User: A valine wedged between two prolines stands out in this site on a carboxymuconolactone decarboxylase family protein from Streptomyces. The binder is an antibody Fv.

Target sequence: MRAAHKLAVPASRHPRFRLRSRLAAPGLTLRERRIITVACVALDDSPVPLQSHVTAALHSGDIAKEEMDEIVLHFAAYYGFAKGEALADAVERAWSKRPD

Starting antibody: VH: DVQLQESGPSLVKPSQTLSLTCSVTGDSGKSDLISWIRKFPGNRLEYMGYVSDKGKTGYNPSLKSRISITRDTSKNQYYLDLNSVTTEDTATYYCANMDFDYWGQGTLVTVSA VL: DIVLTQSPATLSVTPGNSVSLSCRASQSVEDHLHWYQQKSHESPRLLIKYASILESGIPSRFSGSGSGTDFTLSINSVETEDFGMYFCQQVLGNNITFGGGTKLEIK

Structure prediction before any mutation:
Amino acid sequence: MRAAHKLAVPASRHPRFRLRSRLAAPGLTLRERRIITVACVALDDSPVPLQSHVTAALHSGDIAKEEMDEIVLHFAAYYGFAKGEALADAVERAWSKRPD
Amino acid sequence: DVQLQESGPSLVKPSQTLSLTCSVTGDSGKSDLISWIRKFPGNRLEYMGYVSDKGKTGYNPSLKSRISITRDTSKNQYYLDLNSVTTEDTATYYCANMDFDYWGQGTLVTVSA
Amino acid sequence: DIVLTQSPATLSVTPGNSVSLSCRASQSVEDHLHWYQQKSHESPRLLIKYASILESGIPSRFSGSGSGTDFTLSINSVETEDFGMYFCQQVLGNNITFGGGTKLEIK
């Protein structure tokens, strides 16, 4: 069973977001993309993806624990304590289960 | 450690509501996010949805009009309701925690006239 | 939805030999891919998380590799207790999906 009707055009056909050949060059590192993604999923009301992206970032080492704590504080300043606590909880869960 | 166990009827008639309970024991001192997953005959797995420790829910879009996942924090129990079932809803139903490292043993539900 | 295609559908192996199971995603899932084993009459058992991290308590003969769209579960020197179904799962976004499974059978 596939998704219900979608009103939005896929990015590949969107006038603004479709990529041209010269736009394929990477402008952001994986680490920078992870930081952006963590903030995006923390805004979304989707705790499973939030946990997955936070865990992947921490366990890969791409974002250090100290840096993730700073991201939590920064995020909470913009989006409030409820969402900030959800992000903090995801960070602490991932940290408690870190390998080694 | 956490232990999960599904319970409920093994037989449901078409057009009825399938209702299952996930009982969580073992102690972290706090409720976890609980997901429901089902396995159809033929070994296809489908993620159904979750309820979080704050009571928020998210559902597979294919089930969105028929599914409800709820919880009772005082009993540490989590509930799946799937409305208007058909024989295509025959499956083994599992609950699992947020990280999918703990699963219940599963309960087979047959939808048959 | 992100479709995960597992191959082969069935893999027969003599104990002691090594095998590799494939999971291919219809679009990148980065490293947000997990592997499960499910034996008859049991629940799924998490083996590998985040493509390559061995879950605690899982024998070291299991390993995972890959990122993006192509992933491999490897079993070095298969034991008779390893037969059963193997599933991959992606958790990149809201629409969590599973692969169709590979049945690993003895002989």

How do they meet?

Reply: The structures and binding effects here are all computed, with no experimental measurements behind them. Numbering runs sequentially along each chain.

Heavy L33, heavy Y50 and light I96 cover target P47 and V48, while heavy M98 rests against target Q51 and R93. Light H32 and Y50 lie along the target helix bearing S52, H53, T55 and A56. Salt bridges reach target R34, D45, R93 and K97. Each round is compared with the parent, the best design so far.

User: What happens with heavy D99T and F100P?

Reply: The pair is predicted to weaken binding, so the parent stays. Heavy T99 cannot keep the aspartate's salt bridge to target K97, and P100 loses the phenylalanine's faint contact with target V48. Heavy M98 also leaves target R93. Either the lost charge or proline's constraint on the loop could be responsible.

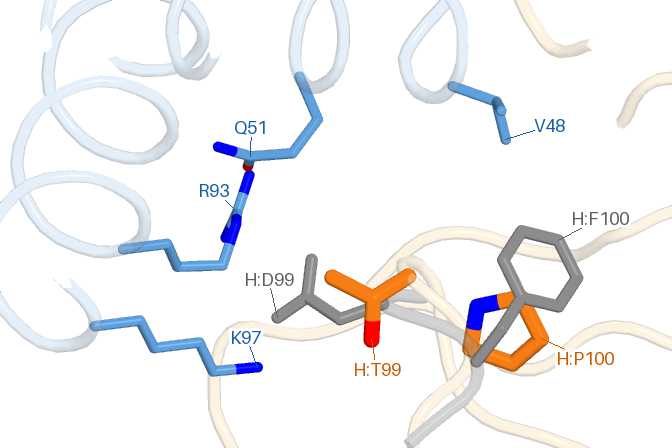
Heavy D99T and F100P near target V48, R93 and K97, with old side chains gray, new ones orange and target residues blue. Here and below, any dashes link polar atoms that lie close in one sampled model; a bond that most other predictions lack is treated as absent in the text.

User: And heavy F100R and D101H with light L92I?

Reply: Predicted affinity decreases sharply, and the set is dropped. In the parent, heavy D101 pairs with target K97 and the light L92 backbone hydrogen-bonds to target H53. The variant cannot be placed reliably, so its contacts are unknown. Added positive charge near K97 is one possible cause.

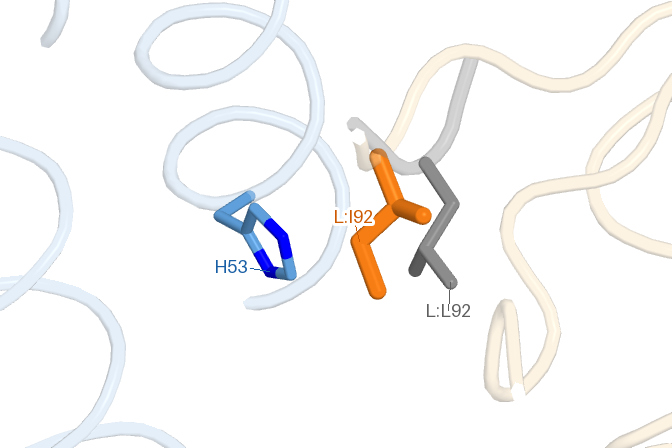
Light L92I beside target H53.

User: What about light V91S alone?

Reply: The calculation is essentially indifferent. The valine only grazes target P49 and S52, whereas serine hydrogen-bonds to S52. That bond may simply repay the cost of taking a hydroxyl out of water. The parent stands.

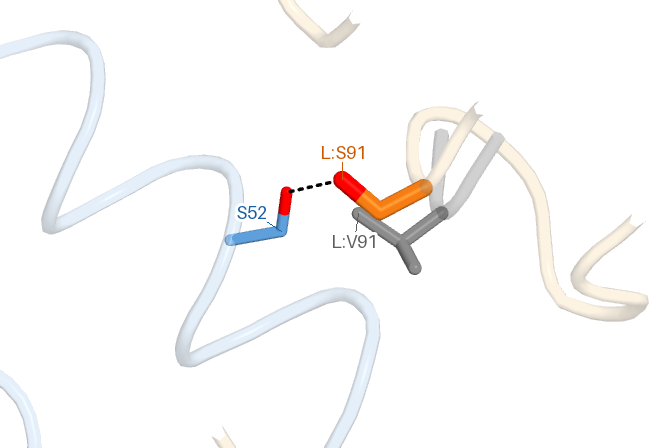
Light V91S beside target S52.

User: How do heavy D32E and S52G fare with light N94D?

Reply: Predicted binding holds level, and none is kept. Heavy E32 preserves the salt bridge to target R93, while heavy G52 loses a marginal contact with target P47. Light D94 trades the asparagine's hydrogen bonds to target D44 and S46 for packing on target P49.

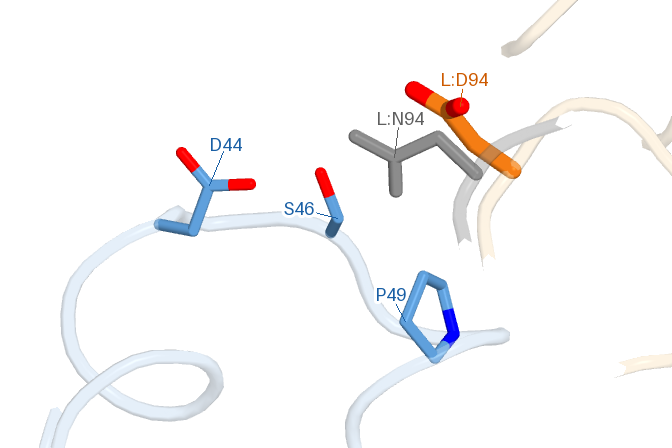
Light N94D near target D44, S46 and P49.

User: Suppose we take heavy Y50T with light Y50L and V91I?

Reply: They tie with the parent, which stays. Heavy T50 contacts target V48 instead of P47. Of the tyrosine's three target partners, S52, T55 and A56, light L50 keeps only A56. Light I91 adds packing on target V48 and S52, perhaps offsetting the smaller side chains elsewhere.

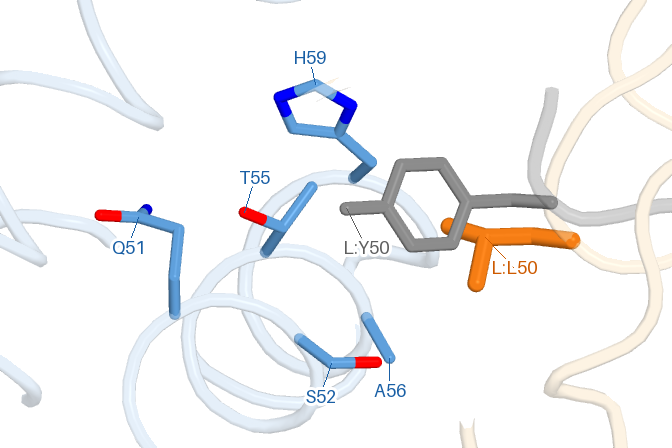
Light Y50L facing target S52, T55 and A56.

User: What does light H32I do?

Reply: It is predicted to strengthen binding greatly and becomes the parent. The histidine both packs against and hydrogen-bonds to target S52 and H53. Isoleucine gives up those bonds, keeps the packing and reaches target A56; heavy Y50 also gains target V48. This patch of helix apparently values a close nonpolar fit above hydrogen bonds, which water can also supply.

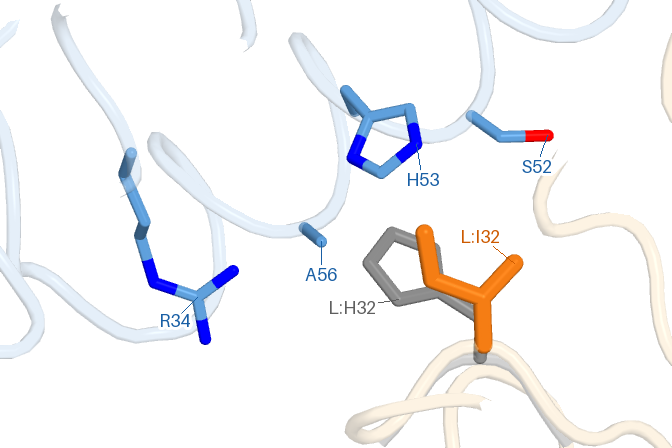
Light H32I against target S52, H53 and A56.

User: And light V91S together with L92A?

Reply: Predicted affinity increases, and both carry forward. Light S91 hydrogen-bonds to target S52, where valine uses its backbone. Light A92 sheds the leucine's packing on target H53 but retains the backbone bond. Light E30 gains a salt bridge to target R34, while heavy D101 loses its bridge to target K97. Smaller side chains may help the loop settle, though their separate contributions on this parent are unknown.

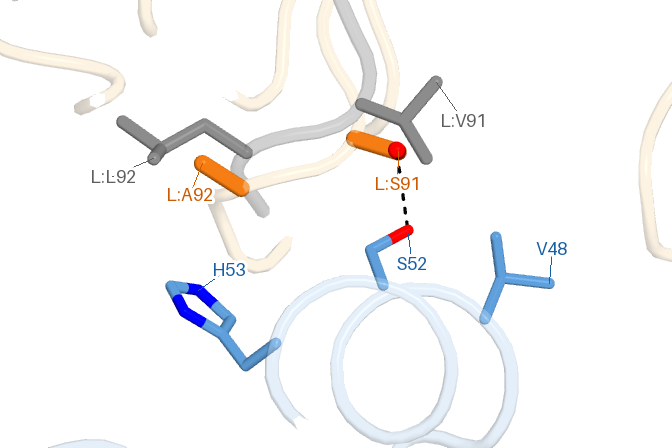
Light V91S and L92A near target V48, S52 and H53.

User: What of heavy K54D with light I32N and S91V?

Reply: The calculation strongly disfavors them, so the parent remains. Light N32 restores histidine-like hydrogen bonds to target S52 and H53 but loses target A56. Light V91 packs on target S52 without the serine's bond, and heavy D54 loses the lysine's slight contact with target D89. The result fits a nonpolar preference at light 32, without isolating it.

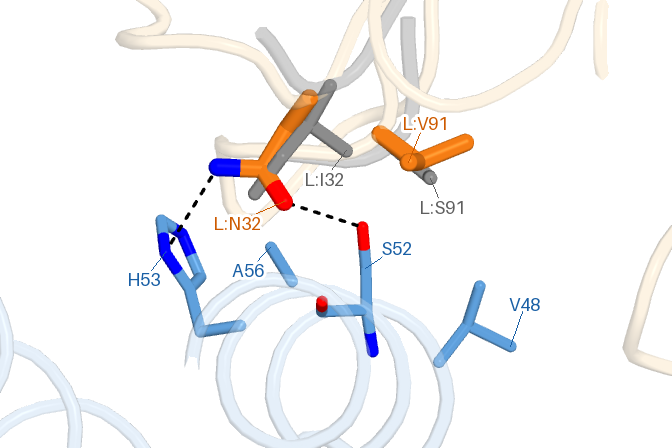
Light I32N and S91V near target S52, H53 and A56.

User: How about heavy F100E with light I32L and Y50W?

Reply: These are predicted to impair binding severely and are discarded. Light L32 and W50 touch the same target residues as before, and heavy E100 gains a salt bridge to target K97. However, the antibody shifts, taking heavy L33 off target P47 and V48. Altered shape or charge may disturb the fit, but no single replacement can be blamed.

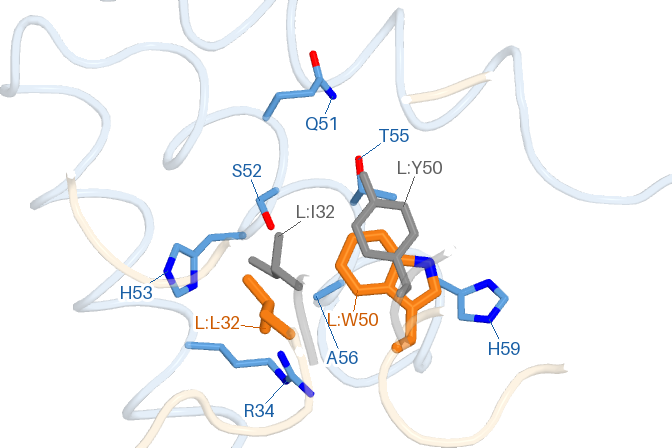
Light Y50W and I32L along target S52, H53, T55 and A56.

User: And heavy D32S with light I96K?

Reply: The pair is inferior by the score and is not kept. Heavy 32 has no stable target contact either way. Light K96 still packs on target V48, but brings a charge to a nonpolar surface, a plausible penalty. Heavy L33 also loses target V48, and heavy M98 loses target R93.

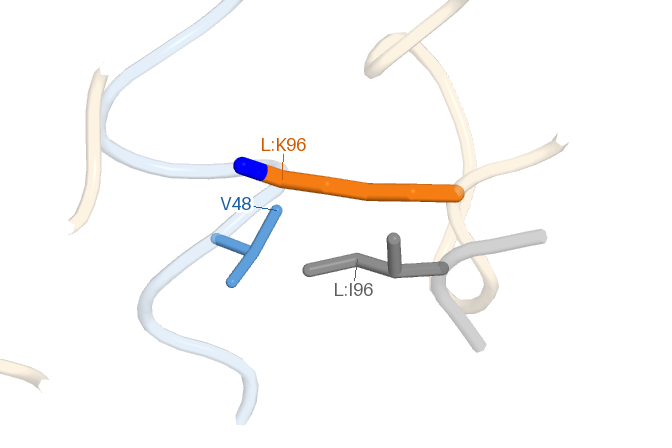
Light I96K beside target V48.

User: Does light G93S matter?

Reply: Predicted affinity barely moves. Glycine and serine both just brush target P49, so the hydroxyl seems to have little to do. The parent keeps glycine.

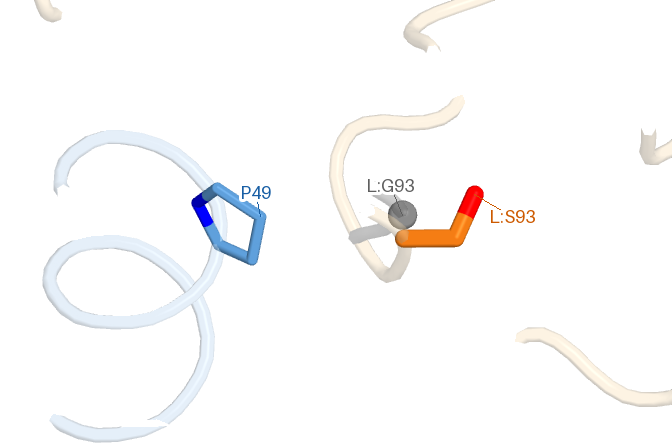
Light G93S beside target P49.

User: What about heavy F100D alone?

Reply: It is predicted to weaken binding and is set aside. Heavy D100 exchanges a faint contact with target V48 for a salt bridge to target K97, but heavy D99 loses its own bridge there. Heavy M98 also comes off target Q51 and R93. The phenylalanine may support the loop's shape more than it touches the target.

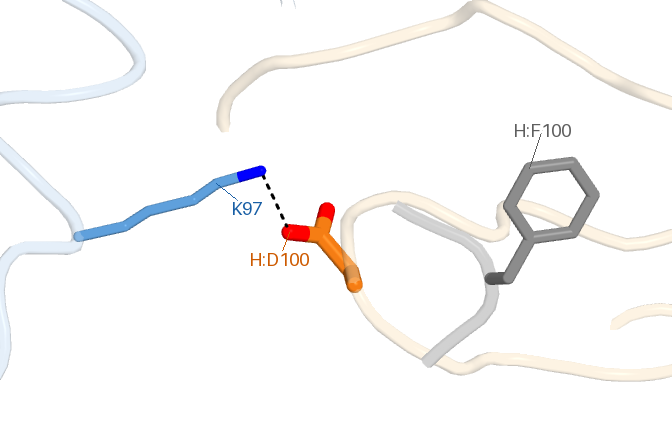
Heavy F100D near target K97, with the old binder overlaid on the new pose.

User: And heavy S52T with light N94D and N95P?

Reply: The calculation favors this trio, which becomes the parent. Light N94 only skims target D44 and P49, whereas D94 hydrogen-bonds to target S46 and packs on P49. Light I96 also gains target P49, and heavy T52 newly grazes target P47. Light 95 has no stable contact, but proline may stiffen the loop usefully. Credit belongs to the group, especially as N94D also appears in an earlier neutral set.

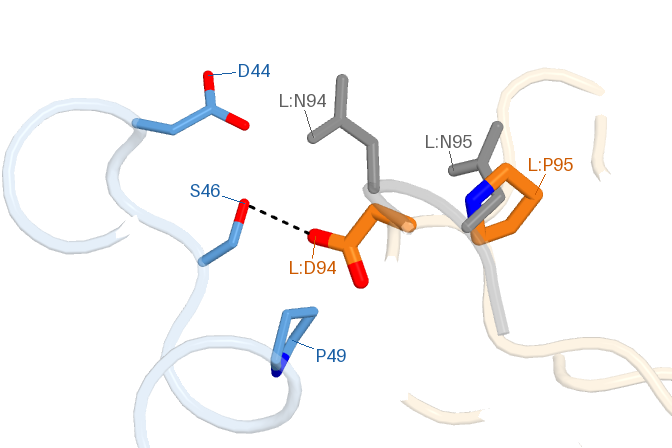
Light N94D and N95P near target D44, S46 and P49.

User: What comes of heavy D32Y, D53N and D99E?

Reply: Predicted binding is about the same, leaving the parent in place. Heavy D99 bridges target R93 and K97, while E99 bridges only K97. Heavy Y32 gains packing on target R93 as heavy M98 loses it, possibly an even trade. Heavy 53 makes no lasting contact either way.

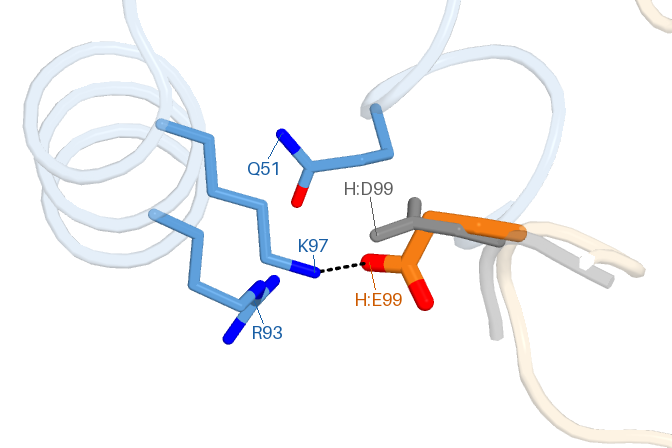
Heavy D99E near target Q51, R93 and K97.

User: And heavy D32Y and D99E with F100D?

Reply: They match the parent by the score and are not adopted. Heavy Y32 packs on and hydrogen-bonds to target R93, while heavy E99 and D100 both bridge target K97. These contacts may compensate for heavy M98 leaving target Q51 and R93.

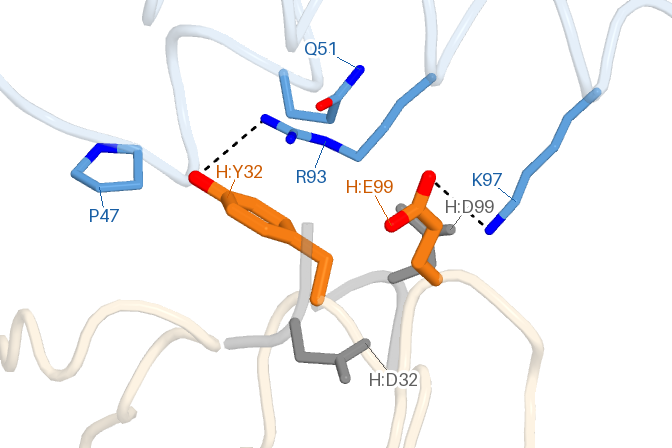
Heavy D99E and D32Y near target Q51, R93 and K97.

User: What if heavy D99E accompanies light G93S?

Reply: Predicted affinity is effectively unchanged, as is the parent. Heavy E99 again keeps target K97 and loses the bridge to target R93, while light S93 still only skims target P49. Either acid seems adequate at heavy 99.

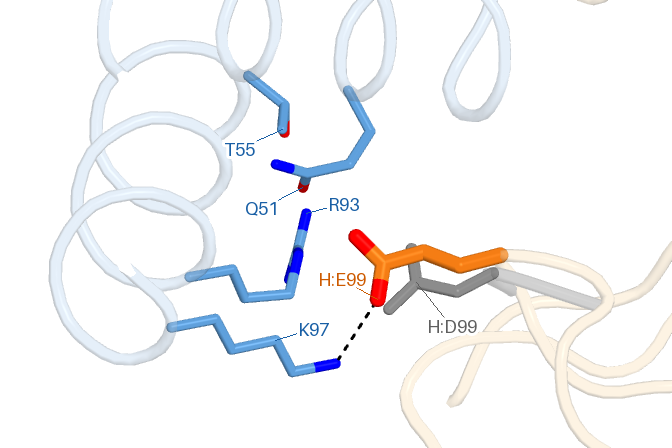
Heavy D99E beside target R93 and K97.

User: How does heavy D99Y do with light S91V and D94G?

Reply: The combination is predicted to impair binding and is dropped. Heavy Y99 packs on target K97 but forms neither salt bridge. Light V91 swaps hydrogen bonds to target S52 for packing, and light G94 loses target S46 and P49. Added packing apparently cannot cover these combined losses.

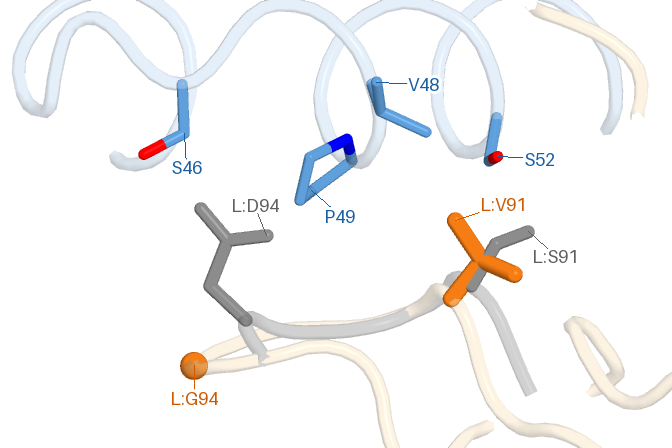
Light S91V and D94G near target S46, V48, P49 and S52.

User: And heavy F100D alone on this parent?

Reply: Predicted affinity decreases, so phenylalanine stays. Heavy D100 again bridges target K97 while heavy M98 loses target Q51 and R93, and heavy L33 leaves target P47. The bridge seems not to repay the disturbed packing unless other replacements compensate, as heavy D32Y and D99E may do.

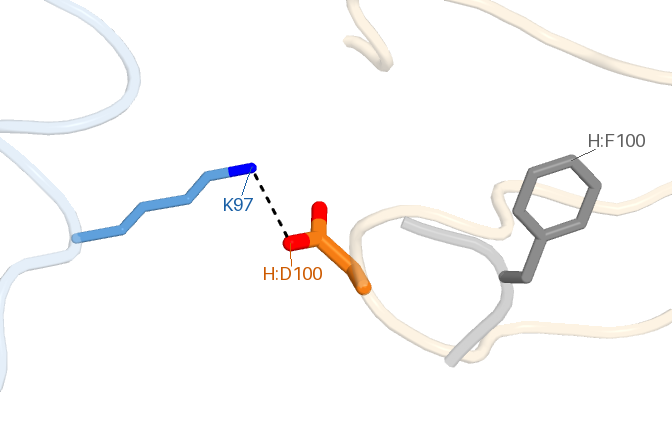
Heavy F100D beside target K97, with the old binder superimposed on the new pose.

User: Which design comes out best?

Reply: The one carrying heavy S52T and light H32I, V91S, L92A, N94D and N95P. It is predicted to bind far more strongly than the start, with a confidently modelled interface.

Its sequence: VH: DVQLQESGPSLVKPSQTLSLTCSVTGDSGKSDLISWIRKFPGNRLEYMGYVTDKGKTGYNPSLKSRISITRDTSKNQYYLDLNSVTTEDTATYYCANMDFDYWGQGTLVTVSA VL: DIVLTQSPATLSVTPGNSVSLSCRASQSVEDILHWYQQKSHESPRLLIKYASILESGIPSRFSGSGSGTDFTLSINSVETEDFGMYFCQQSAGDPITFGGGTKLEIK

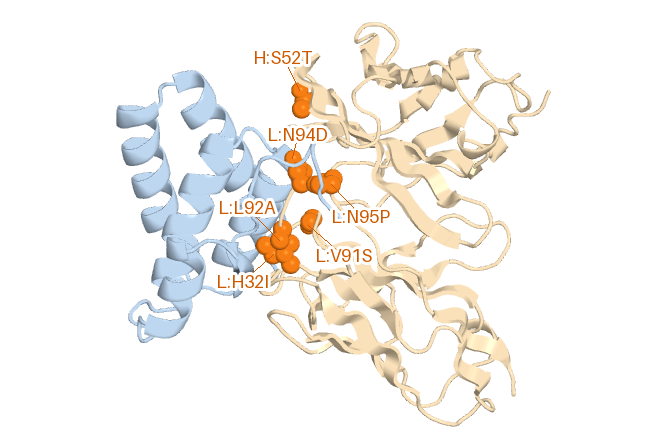
The final complex, with the target pale blue, the binder pale orange and side chains differing from the start as orange spheres.

User: So what does this target want from a binder?

Reply: Most clearly, the predictions favor nonpolar isoleucine at light 32, against target S52, H53 and A56, though leucine is not shown to substitute. Beside it, they favor small light S91 and A92 together, hydrogen-bonding to target S52 and H53. Light D94, meeting target S46 and P49, is favored in company with light P95 and heavy T52.

The favored design covers target P47, V48 and P49 with hydrophobic heavy L33, heavy Y50 and light I96, and keeps heavy M98 against target Q51 and R93. Complementary charges surround this packing: an acid at heavy 99 for target K97, light E30 and D31 for target R34, and heavy K54 and K56 for target D89 and D45, although most are not tested individually.

The predictions argue against heavy F100D alone and, less certainly because those replacements come in groups, against polar residues at light 32, lysine at light 96 and losing the acid at heavy 99. They favor preserving close packing over adding a hydrogen bond or salt bridge that disturbs it.